# Substitutions in a minibinder against the transcriptional regulatory protein Ros

The target is the bacterial transcriptional regulatory protein Ros.

Target sequence: MDDYLKEALEIVKAQASVRNMTEEEITSMVKKVAEGIRGISEGAPVVEEGAGPATDPKKAIKEKSVTCLECGKTFKILTKKHLATHGVTADEYRAKYGYKKGTPLVSKSLQRERRTKMKDMKLWEKRKKAK

Starting binder: SKPRANMSPGEREREIKRNYKIFKRHFKPFMKEFDKAMPNLDENAETDDDEEIERMAYKLSEKLGMKFVDKMIDEEGIEPDDVILFMKEVD

A model of the two together, with the target as the first chain:
């Protein structure tokens, strides 16, 4: 199978929903995605369709924010709800942009803040009350 | 271990150092679990309201942290006052 077509089919499969959009929409989406993939593979200028904004994925997860590479908007947390508006899950998003499996899609300061808050909870005092 | 009332100051110091080693040994994998649980919460939240997600994260943090504290006291036998000290000292 052509590698471009295989990749396009996997993307369309991930986009498929319960609704009956199968005939025309699937064909159009596969064709559009395959064209974008072929252009990249052939060394032509990169067509940004399906590639997202021109932001380095490693720079998208910053100290105070995380940038959605699909739309360029910034957040503290890239939620399931937001990524679903682009038709992707968090795992699909990571794979698309080269993130390792399980990479936190959240600002670095928030990750640290959560750890600090847990250590500052007076858990031993709460334990005494519950016991 | 030996009741605290029967320990010399030197015995107490050695007990604290030993228990802190045990505490740190368990804290490292606990933090790995914590660091996996927070992104999992984020990815399964049905809202994009940052404040609601942080409230859920606080509750999960409380649950996970309490489980770890209970383990240190109930399973490892570390005195509660020592757990308080260790939580402040651990990196």
């Amino acid at each position: 199978m052509d590698d471009y077509l295989k990749e396009a089919l996997e993307i369309v499969k991930a986009q498929a929903s319960v609704r009956n959009m199968t005939e025309e929409e699937i064909t159009s989406m596969v064709k559009k995605v395959a064209e974008g993939i072929r252009g990249i593979s052939e060394g032509a200028p990169v067509v940004e369709e399906g590639a997202g904004p021109a932001t380095d994925p490693k720079k998208a997860i910053k100290e105070k924010s995380v940038t959605c590479l699909e739309c360029g908007k910034t957040f503290k947390i890239l939620t399931k709800k937001h990524l679903a508006t682009h038709g992707v899950t968090a795992d699909e998003y990571r794979a698309k942009y080269g993130y390792k499996k399980g990479t936190p899609l959240v600002s670095k300061s928030l990750q640290r803040e959560r750890r600090t808050k847990m250590k500052d909870m007076k858990l031993w005092e709460k334990r005494k009350k519950a016991k | 271990s030996k009741p605290r009332a029967n320990m010399s100051p030197g015995e107490r110091e050695r007990e604290i150092k030993r228990n802190y080693k045990i505490f740190k040994r368990h804290f490292k994998p606990f933090m790995k679990e914590f660091d996996k649980a927070m992104p999992n919460l984020d990815e399964n939240a049905e809202t994009d309201d940052d404040e609601e997600i942080e409230r859920m994260a606080y509750k999960l943090s409380e649950k996970l942290g309490m489980k770890f504290v209970d383990k240190m006291i109930d399973e490892e036998g570390i005195e509660p006052d020592d757990v308080i000290l260790f939580m402040k000292e651990v990196d």

All structures and outcomes here are computed predictions rather than measurements, so real binding may differ.

## 1. I73Q

I73Q is predicted to impair binding relative to the starting binder. In the binder's second helix, Ile73 rests against target Arg127, whereas glutamine hydrogen-bonds to it. Binder Asp74 loses its salt bridge to that arginine, and binder Ile84 gains contact with target Leu123. These mixed changes give no clear reason for the decline. The starting binder remains the working design.

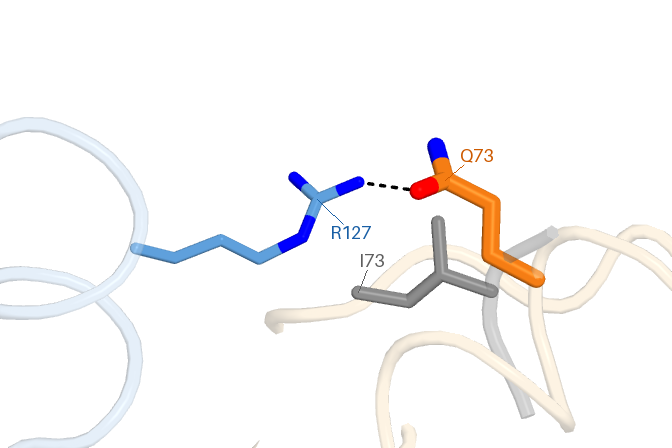
I73Q beside target Arg127, with the old binder overlaid on the new pose, the old side chain gray, the new one orange and target residues blue. The close-ups each come from a single predicted structure, whose polar contacts are dashed; the description keeps to bonds found in a majority of the models.

## 2. D74E/D91W

With D74E/D91W, predicted affinity falls. Glutamate at binder position 74 preserves the salt bridge to target Arg127. At the binder's C-terminus, Asp91 only grazes target Lys119, while tryptophan lies against both Met118 and Lys119. The neighboring binder residue, Val90, loses its backbone hydrogen bond to Lys119, so fitting the large ring may cost more than it returns, though neither substitution is tested alone.

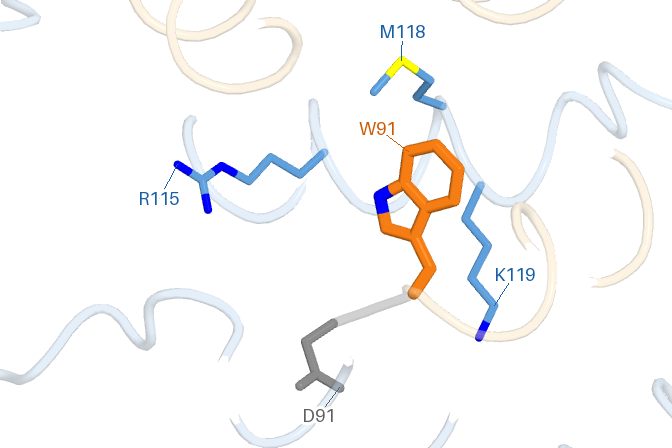
D91W with target Arg115, Met118 and Lys119, the old binder overlaid on the new pose.

## 3. F34D/I84Y

Predicted affinity is far lower for F34D/I84Y. In the working design, Phe34 of the first helix covers target Arg114, Arg115 and Met118, and Ile84 of the third helix meets target Trp124. This candidate cannot be placed reliably on the target, so its contacts are unknown. Replacing a well-packed ring with a small, charged group is a plausible cause, but the tyrosine may contribute.

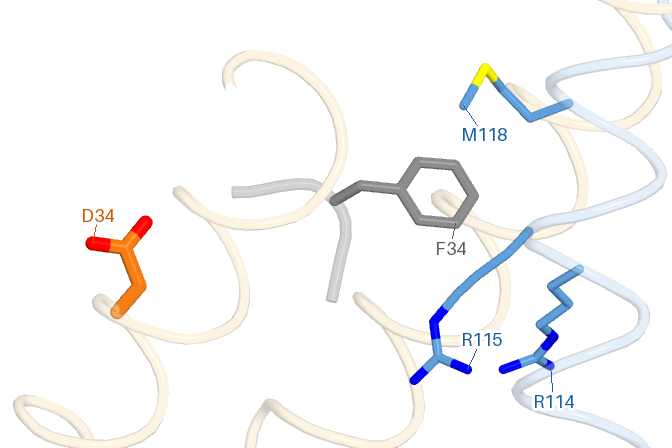
F34D with target Arg114, Arg115 and Met118, the candidate overlaid on the earlier design's pose.

## 4. F30W/N44D

F30W/N44D is predicted to impair binding. Both sites lie in the binder's first helix. Tryptophan contacts target Met118 as Phe30 does, and binder residue 44 stays at the fringe of target Lys80. Binder Met31, however, loses its contact with Met118, which suggests that the larger ring disturbs the packing around this methionine.

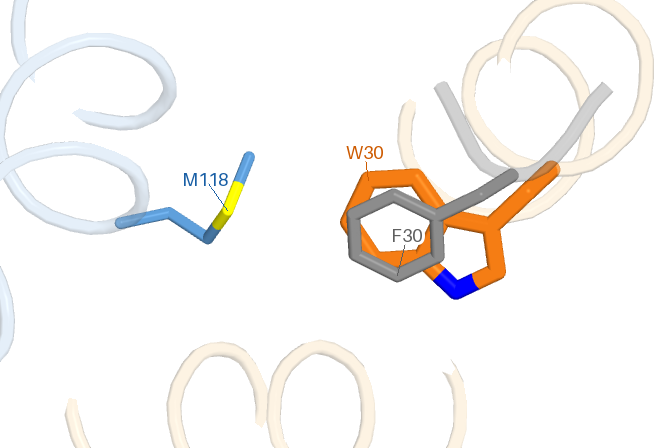
F30W next to target Met118.

## 5. E54W

Predicted affinity falls with E54W. Glu54, in the binder's second helix, touches target Leu110 and forms a salt bridge with target Arg114. Tryptophan keeps the leucine contact and reaches target Glu113 and Lys117, but the salt bridge disappears, and binder Ile53 parts from target Ile77. The added surface apparently cannot repay those losses.

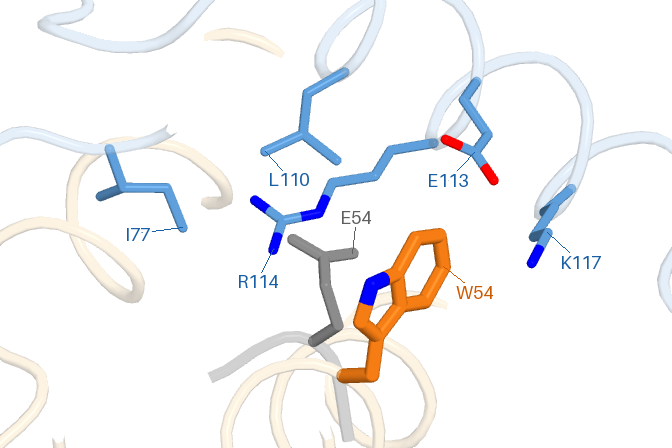
E54W among target Ile77, Leu110, Glu113, Arg114 and Lys117.

## 6. E43D/D50E

Predicted affinity rises sharply with E43D/D50E, and this candidate becomes the working design. In the binder's first helix, Asp43 does what Glu43 does: it touches target Ala90, pairs with target Arg94 and sits near the like charge of target Asp91.

The visible change is in the binder's second helix. Asp50 hardly reaches target Lys76 and Ile77, whereas glutamate, one methylene longer, lies against both and hydrogen-bonds to their backbone. Loops often leave backbone groups available to such a partner. The extra reach is the likelier source of the gain, although the paired substitutions cannot be credited separately.

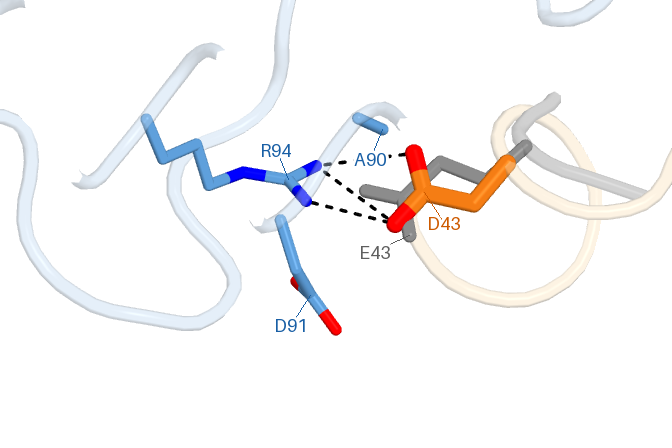
E43D with target Ala90, Asp91 and Arg94.

## 7. F34M/D48E

F34M/D48E has lower predicted affinity than the new working design. Methionine at binder position 34 retains target Met118 but gives up the ring's contacts with Arg114 and Arg115. In a binder loop, Asp48 touches target Thr79 and Lys81, while glutamate meets only Lys81. Either loss could matter, and a slim, flexible methionine is probably a poor replacement for a broad aromatic face.

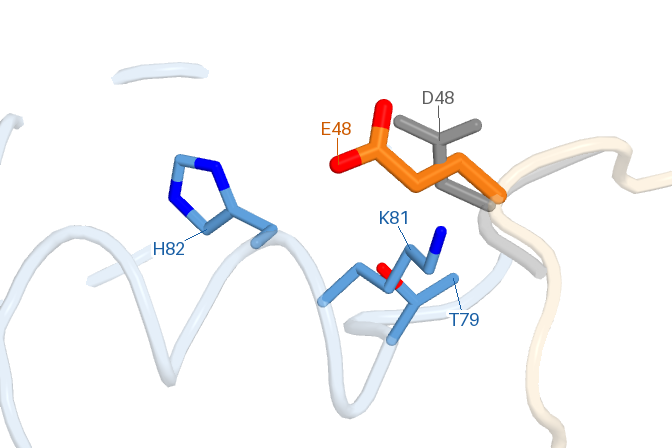
D48E near target Thr79, Lys81 and His82.

## 8. A57Y

A57Y is predicted to impair binding severely. Ala57, in the binder's second helix, makes only glancing contact with target Arg114. Tyrosine presses against that arginine, and the binder shifts on the target. Binder Tyr58 picks up target Arg114 and Lys117, but binder Phe34 loses Arg114 and Arg115, and binder Met38 loses Arg114. The small alanine seems to leave the room that the first helix needs to seat itself.

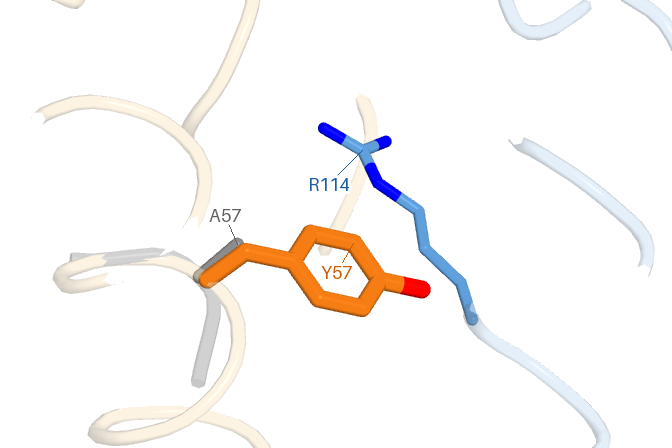
A57Y beside target Arg114, the old binder overlaid on the new pose.

## 9. Y58F

Y58F leaves predicted affinity essentially unchanged. Either ring at this position in the binder's second helix lies against target Met121, so the hydroxyl appears to add little. The working design keeps tyrosine.

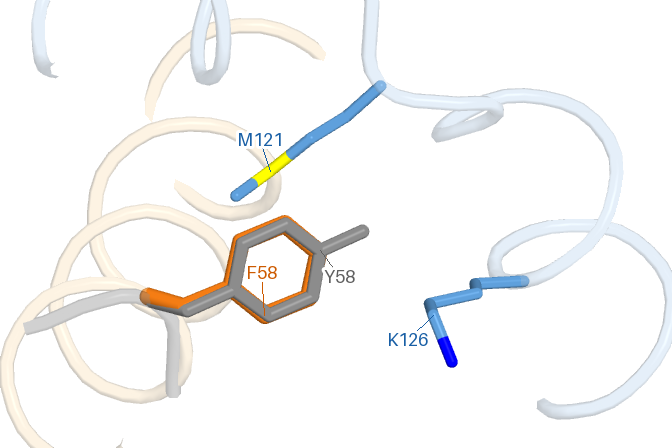
Y58F with target Met121 and Lys126.

## 10. P39V

P39V is predicted to improve binding and is carried forward. Pro39, in the binder's first helix, contacts Pro104 in a target loop. Valine keeps that contact and extends to target Gly102, although binder Glu50 no longer lies against target Ile77. The branched side chain may fit the loop more closely. Valine also restores the backbone NH that proline lacks, which could help the helix.

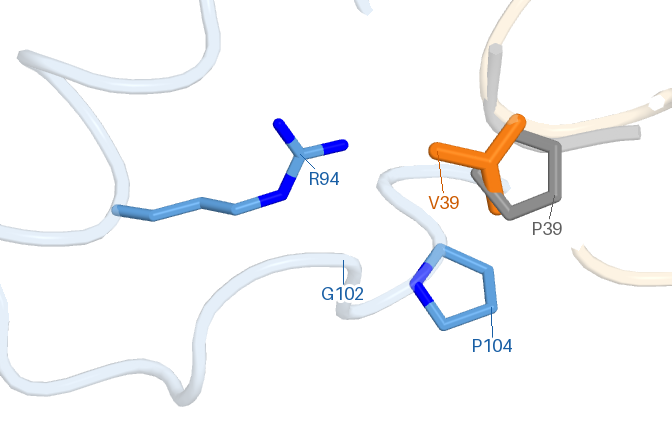
P39V with target Arg94, Gly102 and Pro104.

## 11. D48A/E62T

Predicted affinity holds about level with D48A/E62T. Alanine in the binder's loop keeps target Lys81 and loses Thr79. In the second helix, binder Glu62 touches target Met121 and forms a salt bridge with Lys126, whereas threonine merely brushes target Leu123. The lost contacts appear dispensable, unless the two substitutions offset each other. Neither is kept.

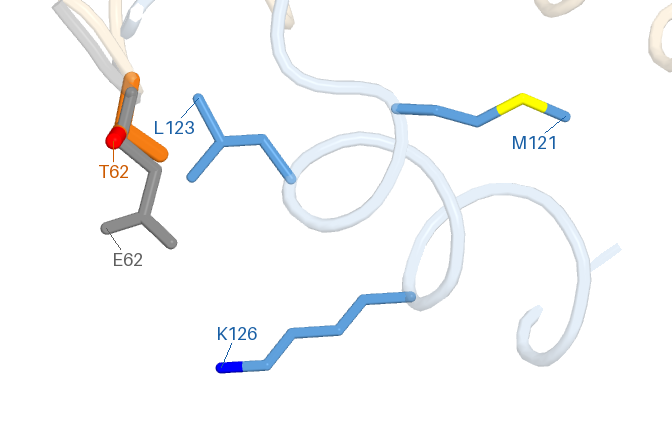
E62T near target Met121, Leu123 and Lys126.

## 12. A45Q/S61V

For A45Q/S61V, predicted affinity is lower. Binder loop residue 45 remains peripheral, skimming target Lys81 as well as Lys80. In the second helix, valine contacts target Met118 and Met121 just as binder Ser61 does, but its surroundings rearrange. Binder Tyr58 trades target Met121 for Arg114, binder Ala57 also meets Arg114, and binder Phe27 reaches Met118. Crowding by the branched valine is a reasonable guess, though its effect is not isolated.

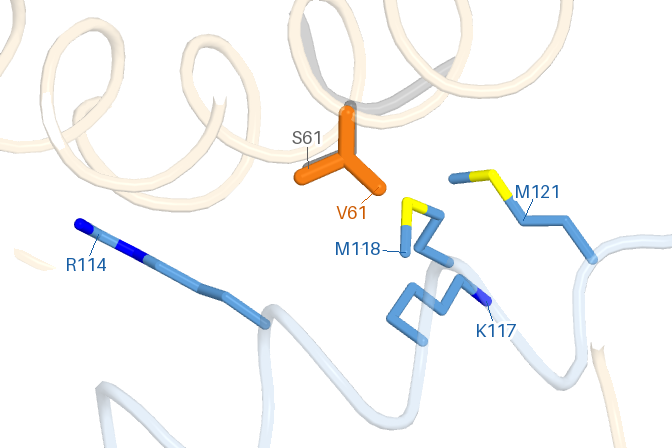
S61V among target Arg114, Lys117, Met118 and Met121.

## 13. I73E/I84V

I73E/I84V makes little difference to predicted affinity and is not kept. Binder residue 73 loses its hold on target Arg127, and the shorter Val84 only skims target Trp124 and its neighbors. Binder Met66 and Val69 leave target Leu123, and binder Asp74 loses its salt bridge. In return, binder Phe27 meets target Met118, and binder Asp91 gains a backbone hydrogen bond with target Lys119. These gains may compensate, but the contacts do not settle why this candidate is tolerated when I73Q is not.

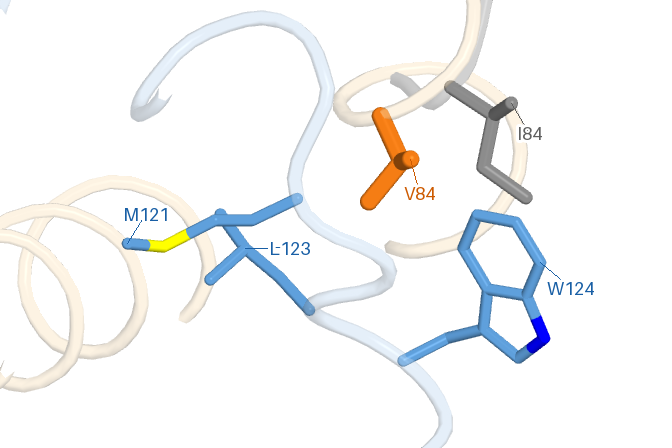
I84V with target Met121, Leu123 and Trp124.

## 14. N6Q

With N6Q, predicted affinity stays about the same. The site is in a loop near the binder's N-terminus, where neither amide side chain makes lasting contact with the target. The working design retains Asn6.

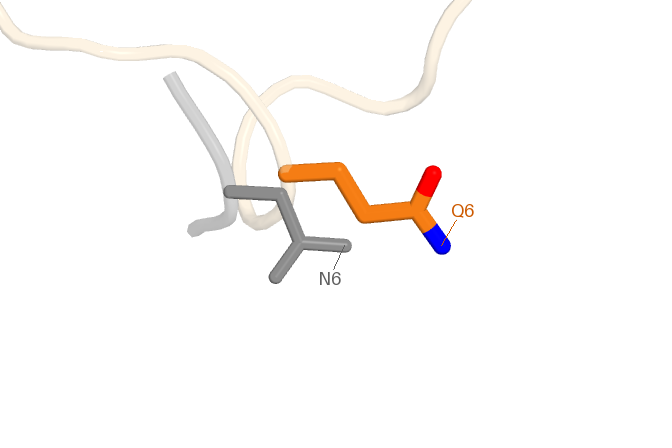
N6Q, with no target residue close enough to be drawn.

## 15. V39A/E46L

V39A/E46L is predicted to impair binding. Alanine at binder position 39 still meets target Pro104 but falls short of Gly102. In the binder's loop, leucine replaces the salt bridge from Glu46 to target Lys80 with simple packing. Both changes may hurt, and the first fits the idea that valine's reach is useful.

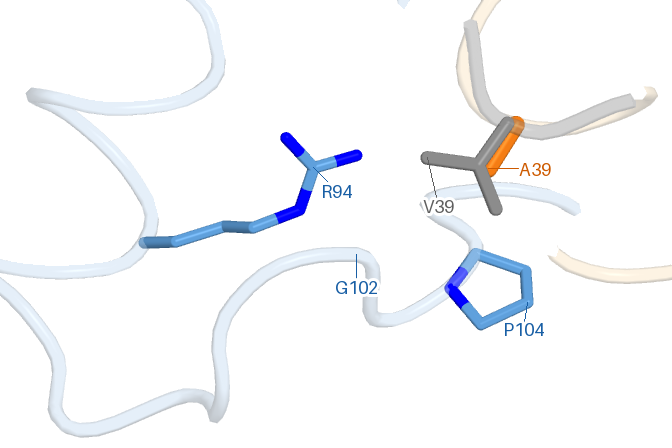
V39A with target Arg94, Gly102 and Pro104.

## 16. F34S

Predicted affinity falls with F34S. Serine sustains none of the ring's contacts with target Arg114, Arg115 and Met118. The effect spreads to the binder's second helix, where Met66, Val69 and Asp74 lose target Lys126, Leu123 and Arg127, respectively, although Glu50 regains target Ile77. As a lone substitution, this is the clearest evidence that Phe34 matters, probably by helping to seat the wider interface.

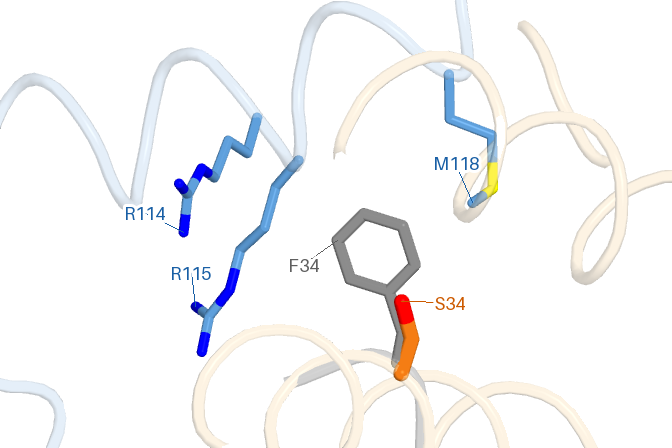
F34S with target Arg114, Arg115 and Met118.

## 17. V39G/N44H

Predicted affinity is lower with V39G/N44H, so the working design stands. In the binder's first helix, glycine loses valine's contacts with target Gly102 and Pro104, while His44, like asparagine, scarcely meets target Lys80. The missing side chain at position 39 is the likelier cause, perhaps compounded by glycine's flexibility.

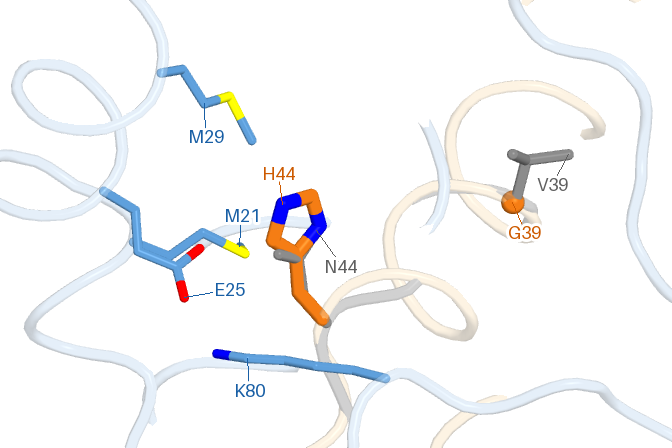
V39G/N44H with target Met21, Glu25, Met29 and Lys80, the old binder overlaid on the new pose.

## The resulting design

The best design overall is candidate 10, which carries P39V/E43D/D50E. Its predicted affinity is far higher than the starting binder's, and its interface is modelled with confidence.

Final sequence: SKPRANMSPGEREREIKRNYKIFKRHFKPFMKEFDKAMVNLDDNAETDDEEEIERMAYKLSEKLGMKFVDKMIDEEGIEPDDVILFMKEVD

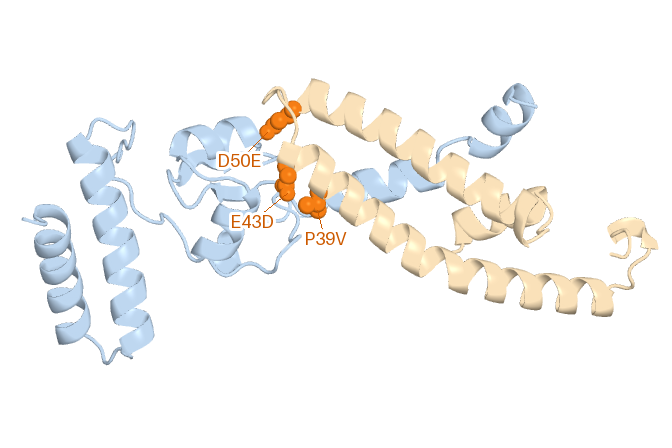
The whole final complex, with the target pale blue, the binder pale orange and the side chains that differ from the start as orange spheres.

## What this target wants from a binder

The predictions favor a hydrophobic face against target Arg114, Arg115 and Met118, built from binder Phe30, Met31, Phe34 and Met38. Phe34 has the strongest support, since every candidate that replaces it has lower predicted affinity. Acidic binder residues surround this face: Asp42 and Glu54 pair with target Arg114, Asp35 with Arg115, Asp43 with Arg94, and Glu46 with Lys80.

At the target's loops, the predictions favor adequate reach. Glutamate at binder position 50, tested together with Asp43, meets the backbone of target Lys76, and valine at position 39 spans target Gly102 and Pro104. Binder position 58 accepts tyrosine or phenylalanine, and the salt bridge from binder Glu62 seems optional.

The main thing to avoid is bulk that displaces existing contacts. The predictions prefer alanine to tyrosine at binder position 57 and glutamate to tryptophan at 54, and they also disfavor glutamine at 73. Paired substitutions argue more tentatively against tryptophan at 30 or 91 and valine at 61.